# Fitting a minibinder to a response regulator receiver protein

The surface this binder covers is mostly one face of a helix, a strip of small and greasy side chains with acidic loop residues at one end and a lysine and an arginine at the other. It belongs to a response regulator receiver protein from Desulfovibrionaceae. All structures and binding effects here are model predictions, not experimental findings.

Target sequence: MTSARVMIVEDEAITAMATGAMLKRLGHVVAASVSTGEAALEAFFRHAPDLVLMDIRLDGDMDGIETACRMRRESNVPVVFVTAYVDERTRRLAAEAGPLAFVAKPLDEYDLDALLGQLPEIQAR

Starting binder, 71 residues: PNWNEDLSLEETAKLEKILPEVKEFQEEAGMSKGEGRAFVDEVYRIALEEGFEAALEYVREEFEEFRRRRQ

Co-folded model of the target and the binder:
């Protein structure tokens, strides 16, 4: 059983704390927990996470889709979009980032465990 | 400063017990996302420095004060 290093990009503090708690209960590590796209890019390049949980809607100039696109120009990191509502146009735009999955809020522990089980072999390398 | 990154599983579990009251306060007070983050950061600081019981008391006192002022 391998532990993943997961980055959380979420601007609602209670949601971020709950997600981190779920990850820790599942035996994983919170590599970074940030609230803006800009902070996410900085932390991403510093920490090199195994998975990014990305809220599509972030405060500030850069939303989660743009943030993921920028990450993916430099890395094949798996990105999961987590969002309260996704219309078809938003889903098509987000698909350009090549996400591993879309997950509706609220993210529960069973969904999170299933997502982590889809990751490529983490420590096999 | 990064409570999500810095806490052990056991510490996180203790903090998680106060989340329902923090959430109720944030919703009733209509906190902005920035205000909500600042409040959670303060709860974390108190929990680390004074203990989780002190953090819970802080949350309850702030919430009760808010309700008094609203009335």
């Amino acid at each position: 059983m391998t532990s993943a290093r997961v980055m959380i990009v979420e601007d609602e503090a209670i949601t971020a704390m709950a997600t981190g708690a779920m990850l820790k209960r599942l035996g994983h590590v919170v590599a970074a927990s940030v609230s803006t796209g800009e902070a996410a890019l900085e932390a991403f390049f510093r920490h090199a996470p195994d998975l990014v949980l990305m809220d599509i809607r972030l405060d500030g100039d850069m939303d989660g889709i743009e943030t993921a696109c920028r990450m993916r120009r430099e890395s094949n990191v798996p990105v999961v979009f987590v969002t309260a509502y996704v219309d078809e146009r938003t889903r098509r735009l987000a698909a350009e980032a090549g996400p591993l999955a879309f997950v509706a809020k609220p993210l529960d522990e069973y969904d999170l465990d299933a997502l982590l089980g889809q990751l490529p072999e983490i420590q096999a390398r | 400063p990064n409570w999500n990154e810095d806490l052990s599983l056991e510490e996180t579990a203790k903090l998680e017990k106060i989340l329902p009251e923090v959430k109720e306060f944030q919703e009733e007070a209509g906190m902005s996302k920035g205000e909500g983050r600042a409040f959670v950061d303060e709860v974390y600081r108190i929990a680390l420095e004074e203990g989780f019981e002190a953090a819970l008391e802080y949350v309850r006192e702030e919430f009760e004060e808010f309700r008094r002022r609203r009335q």

The binder begins with an N-terminal loop and two helices against the target. Each round makes substitutions in the baseline, the best design so far. Residues are the binder's unless marked as the target's.

Round 1. The outcome of N2T and L7E, both in the loop, is a predicted loss of binding. N2 only brushes target S33, while the backbone of L7 hydrogen-bonds to target K24. The variant cannot be placed reliably, so its contacts offer no explanation.

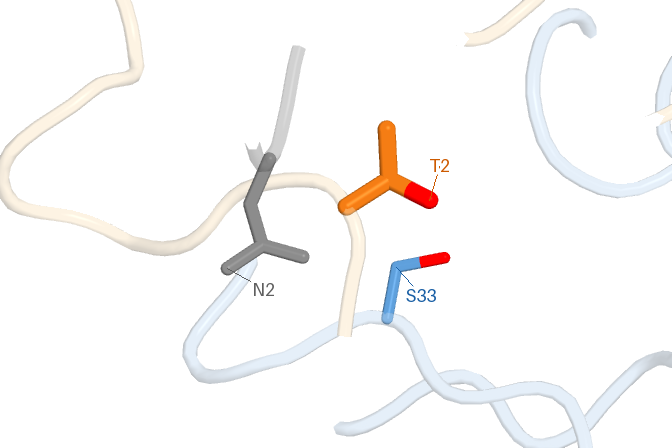
N2T beside target S33, with the old side chain in gray, the new one in orange and the target's residues in blue. Throughout, dashed lines are the polar contacts of just the one model drawn; only those that persist from model to model count as bonds in the text.

Round 2. The L7F, E16N, L19I and K33E variant is predicted to perform far worse than the baseline. Its position is uncertain, but it gives up the charges behind two salt bridges, E16 to target R25 and K33 to target D11. A glutamate at 33 may also repel that aspartate.

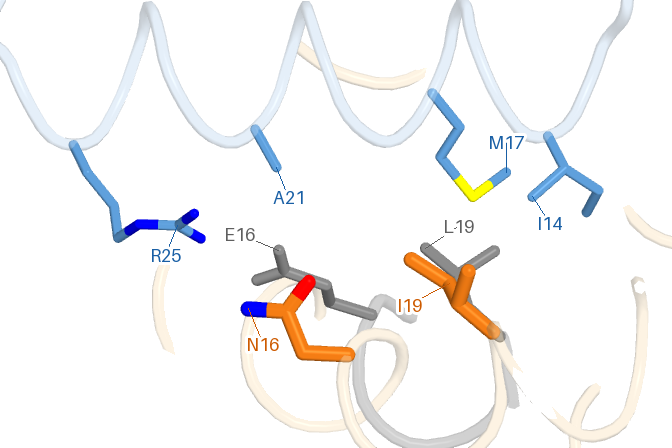
L19I and E16N, laid onto the earlier design's pose, with target I14, M17, A21 and R25.

Round 3. Modelled with the target, the N2V, E5D, L9K and Q26E variant is seemingly a much weaker binder. No dependable complex emerges. One suspect among the four is L9K, which puts a positive charge where leucine lay against target K24 and R25.

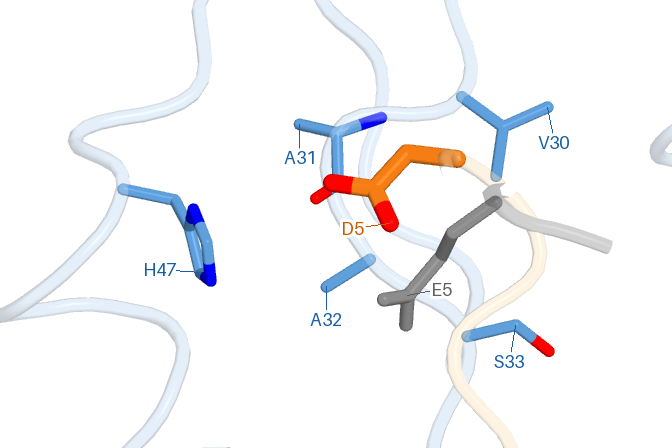
E5D with target V30, A31, A32, S33 and H47.

Round 4. L15E, in helix 1, brings a predicted loss of binding. The leucine rests on target M17, and the variant finds no clear placement. In this setting, trading a greasy contact for a charge may cost more than it returns.

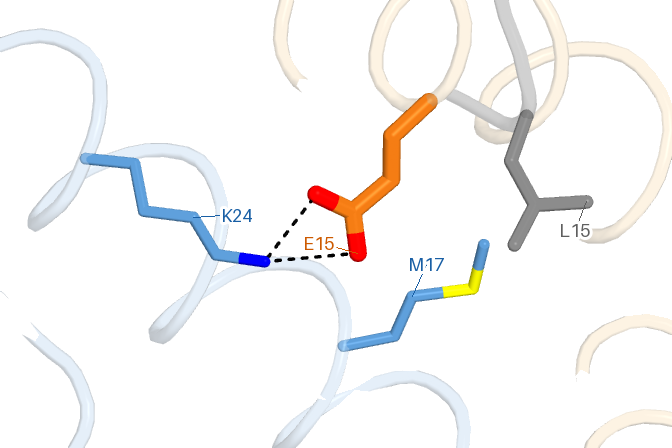
L15E with target M17 and K24.

Round 5. The R37K variant is predicted to do worse than the baseline. R37, in helix 2, leans on target A13. Lysine keeps the charge with less bulk and might cover that alanine less well, though the model is too unsure to show it.

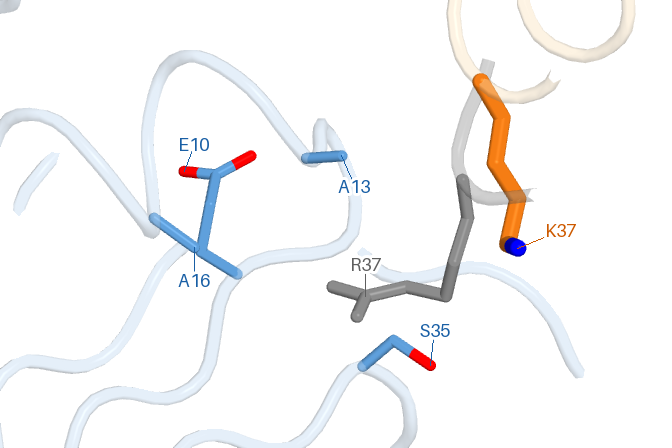
R37K with target E10, A13, A16 and S35.

Round 6. With L7I and E16I, the modelled binder looks much weaker and has no settled position. Helix 1 loses the glutamate that touches target A21 and pairs with target R25. Short, branched isoleucine may lack the reach, but L7I could share the blame.

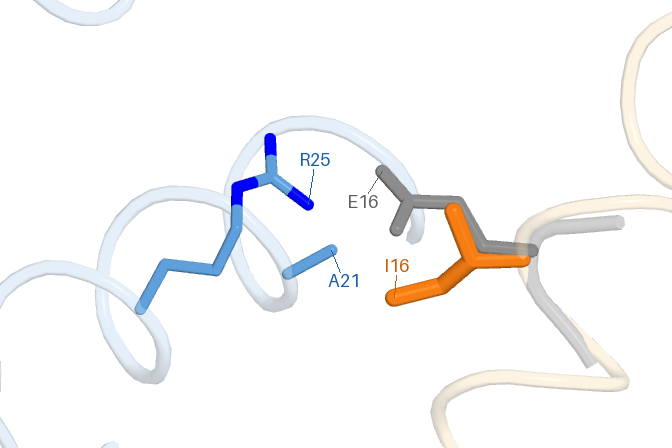
E16I, laid onto the earlier design's pose, with target A21 and R25.

Round 7. The outcome of E16A is a predicted loss of binding. The complex is again uncertain, but this substitution stands alone, suggesting that the side chain at 16 matters. Alanine removes both length and charge, so this round cannot say which is missed.

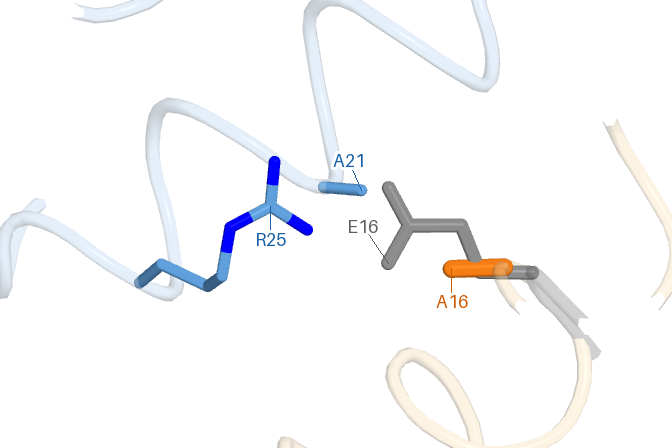
E16A with target A21 and R25.

Round 8. The L15E, V22L, G36A and R37K variant is predicted to perform better, and it becomes the baseline. E15 keeps the contact with target M17 and adds a salt bridge to target K24. L22 reaches target M17 as well as I14, while A36 and K37 only graze the target. Elsewhere, K33 gains a salt bridge to target D59, and W3 loses some packing. L15E and R37K each fared worse alone, so their effects seem to depend on context, and no single substitution earns the credit.

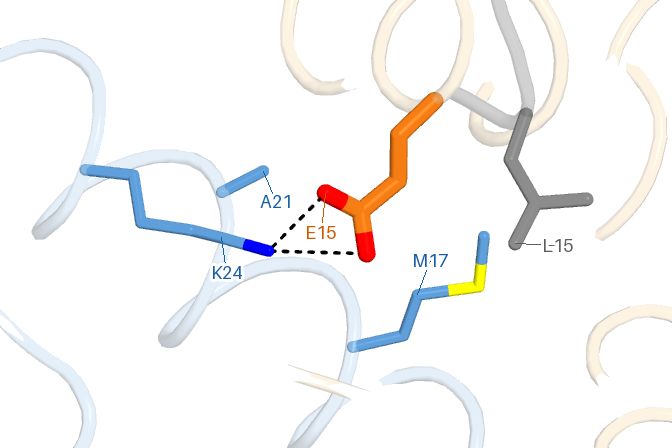
L15E with target M17, A21 and K24.

Round 9. Modelled in complex, the E5M, E16V, K23I and V40I variant appears far weaker. I40 adds target I14 to its contact with target A13, but M5 finds no lasting partner and I23 only skims the surface. V16 loses the salt bridge and hardly reaches target A21 or R25, which is plausibly the main cost.

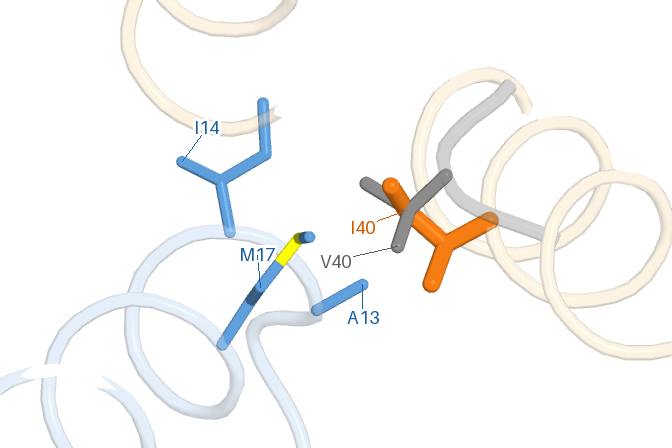
V40I with target A13, I14 and M17.

Round 10. Together, E15M, L22V, A36R and K37R make no real change in predicted binding, and the baseline stays. The binder shifts, giving up the salt bridge from position 15 to target K24 and the contact from 22 to target M17. In return, R36 pairs with target E12 and R37 settles against target A13. The gains and losses may simply cancel.

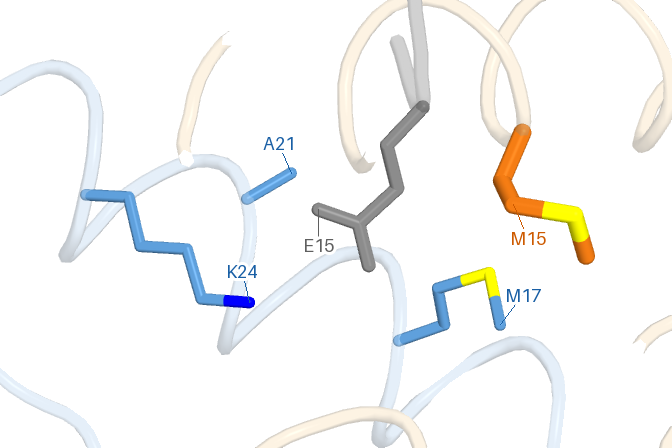
E15M with target M17, A21 and K24.

Round 11. The E16K variant is predicted to perform far worse than the baseline. A salt bridge with target R25 gives way to two positive charges close together. Repulsion is the likely cause, and small contact gains elsewhere do not make up for it.

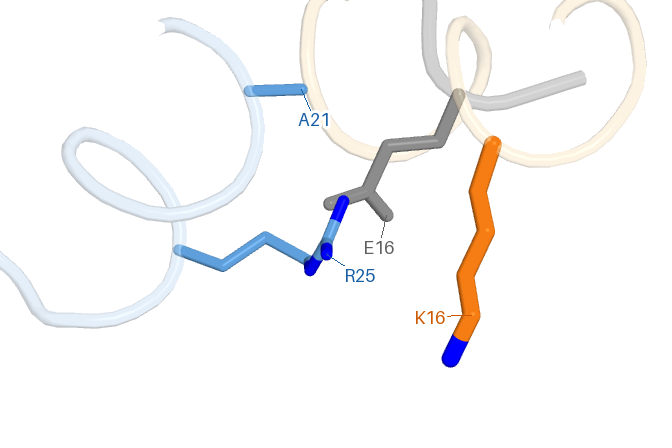
E16K with target A21 and R25.

Round 12. The modelled L7Y, E16K, Q26E and K37R variant also looks like a much weaker binder. It cannot be positioned with any certainty. The charge reversal at 16 may be explanation enough, so we learn little about the other three.

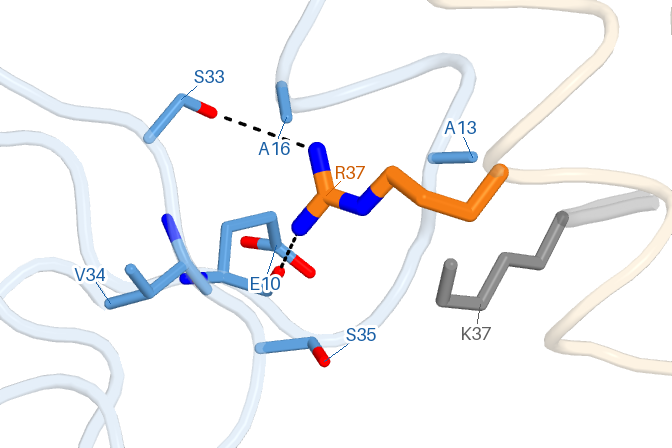
K37R with target E10, A13, A16, S33, V34 and S35.

Round 13. The outcome of E5G and K17A is a predicted gain in binding, and both are carried forward. Loop residue E5 only grazed target V30, and neither G5 nor position 17, in helix 1, holds a contact. Meanwhile T12 gains target R25, V40 gains target M17, and E15 moves from target M17 to A21. The benefit seems indirect, and the contacts do not reveal which substitution produces it.

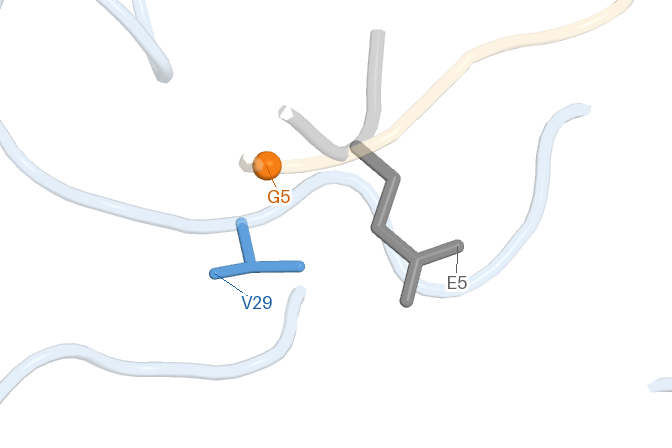
E5G near target V29, with the old binder laid onto the new pose.

Round 14. The G5E, E15L, Q26F and V40Q variant is predicted to fall far below the baseline, and its placement is unresolved. E15L removes the partner for target K24. V40Q puts a polar amide where valine meets target A13, I14 and M17, probably a poor match for that greasy patch.

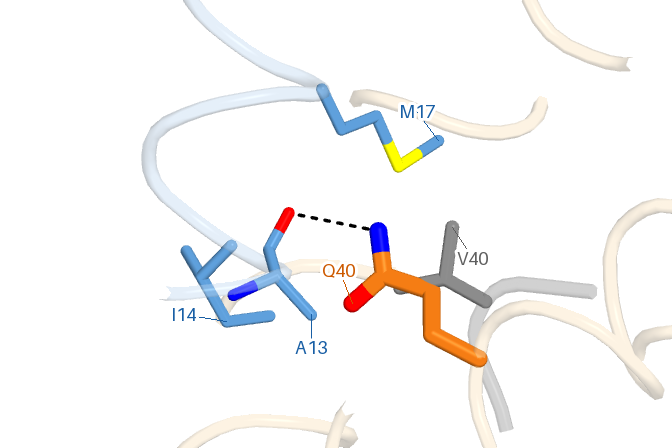
V40Q with target A13, I14 and M17.

Round 15. Modelled with the target, the E16M variant is seemingly a stronger binder, and it is the new baseline. Methionine gives up the salt bridge yet still lies against target A21 and R25, while A36 picks up target I14. So the negative charge is dispensable here. A long, flexible side chain can probably cover the alanine and the arginine's hydrocarbon stem, which shorter replacements would struggle to do and lysine could do only at the price of repulsion.

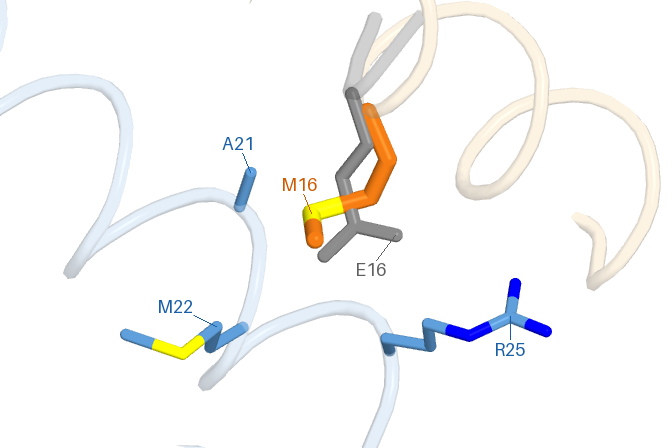
E16M with target A21, M22 and R25.

Round 16. E15P and V40A bring a large predicted loss of binding, with no trustworthy complex to inspect. Proline removes the salt bridge to target K24 and tends to disrupt helices. Alanine offers less to target A13, I14 and M17 than valine does. Either could be responsible.

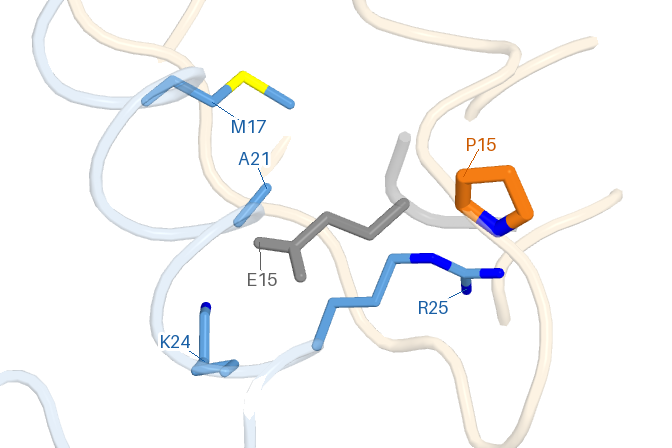
E15P, laid onto the earlier design's pose, with target M17, A21, K24 and R25.

Round 17. The L19F variant is predicted to perform far worse than the baseline. Leucine, in helix 1, touches both target M17 and A18, whereas phenylalanine keeps only A18. The rigid ring apparently fits this spot poorly, although it is just as hydrophobic.

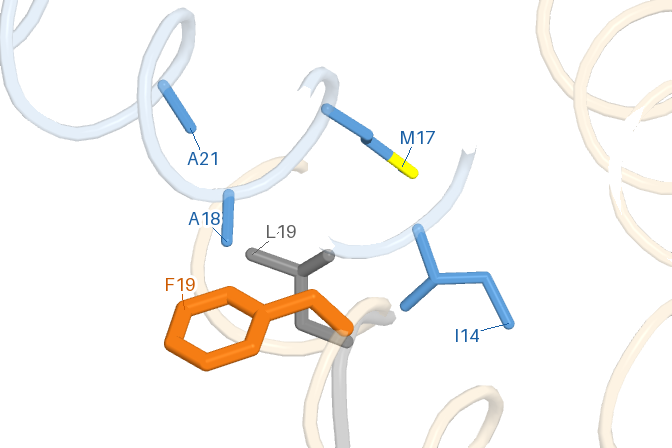
L19F with target I14, M17, A18 and A21.

Round 18. With N4F, L7A, L19F and K33L, the modelled binder appears much weaker, and where it sits is unclear. Besides repeating L19F, it shortens the leucine on target K24 and removes the lysine that pairs with target D11 and D59. These costs cannot be separated.

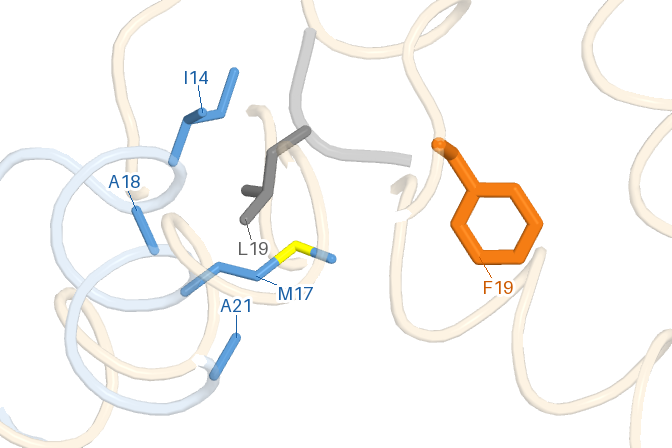
L19F, laid onto the earlier design's pose, with target I14, M17, A18 and A21.

Round 19. The outcome of L7M is no real change in predicted binding, so leucine stays. Both side chains rest against target K24, suggesting that either supplies enough nonpolar surface for this loop position.

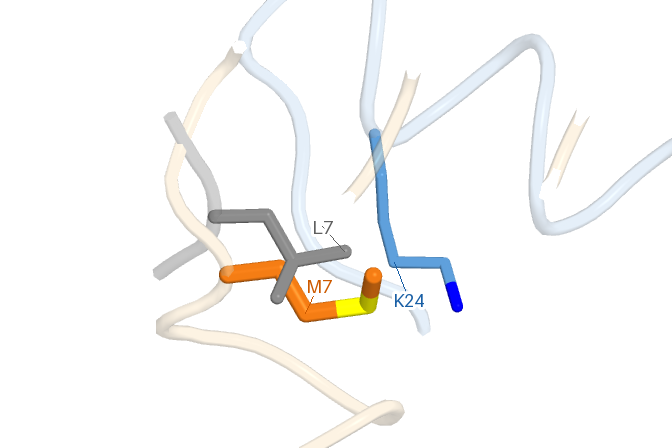
L7M with target K24.

The best design overall comes from round 15 and carries E5G, L15E, E16M, K17A, V22L, G36A and R37K. It is predicted to bind far better than the starting design, and its interface is modelled with confidence.

Final binder: PNWNGDLSLEETAKEMAILPELKEFQEEAGMSKGEAKAFVDEVYRIALEEGFEAALEYVREEFEEFRRRRQ

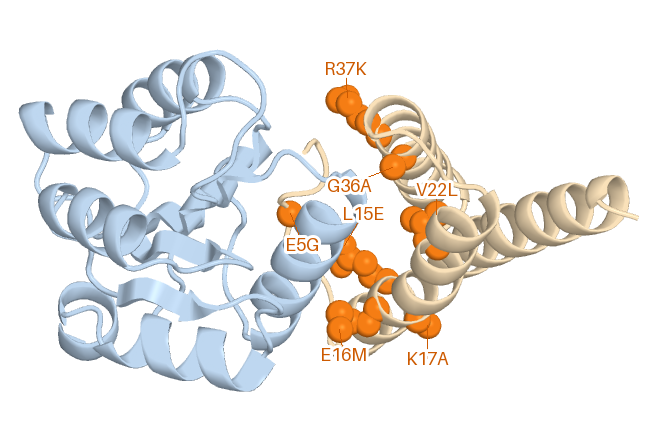
The final complex, with the target in pale blue, the binder in pale orange and the side chains that differ from the start as orange spheres.

So what does this target want? The predictions favor a close, mostly aliphatic cover over target A13, I14, M17 and A18. I18, L19, L22, A36, V40 and Y44 supply it, with K23 and Q26 also lying against target I14. Leucine is clearly preferred to phenylalanine at 19. Shrinking V40 or making it polar looks risky, though both were tried only alongside other substitutions.

At the basic end, the predictions favor a long side chain at 16 across target A21 and R25, with methionine ahead of glutamate. Short residues there fare poorly, and a positive charge is the clearest thing to avoid. Target K24 is met by T12, by leucine or methionine at 7, and by a salt bridge from E15, a residue that appears in an improved design only in combination. At the acidic end, K33 pairs with target D11 and D59. It was never changed alone, but the modelled contacts favor keeping it positive.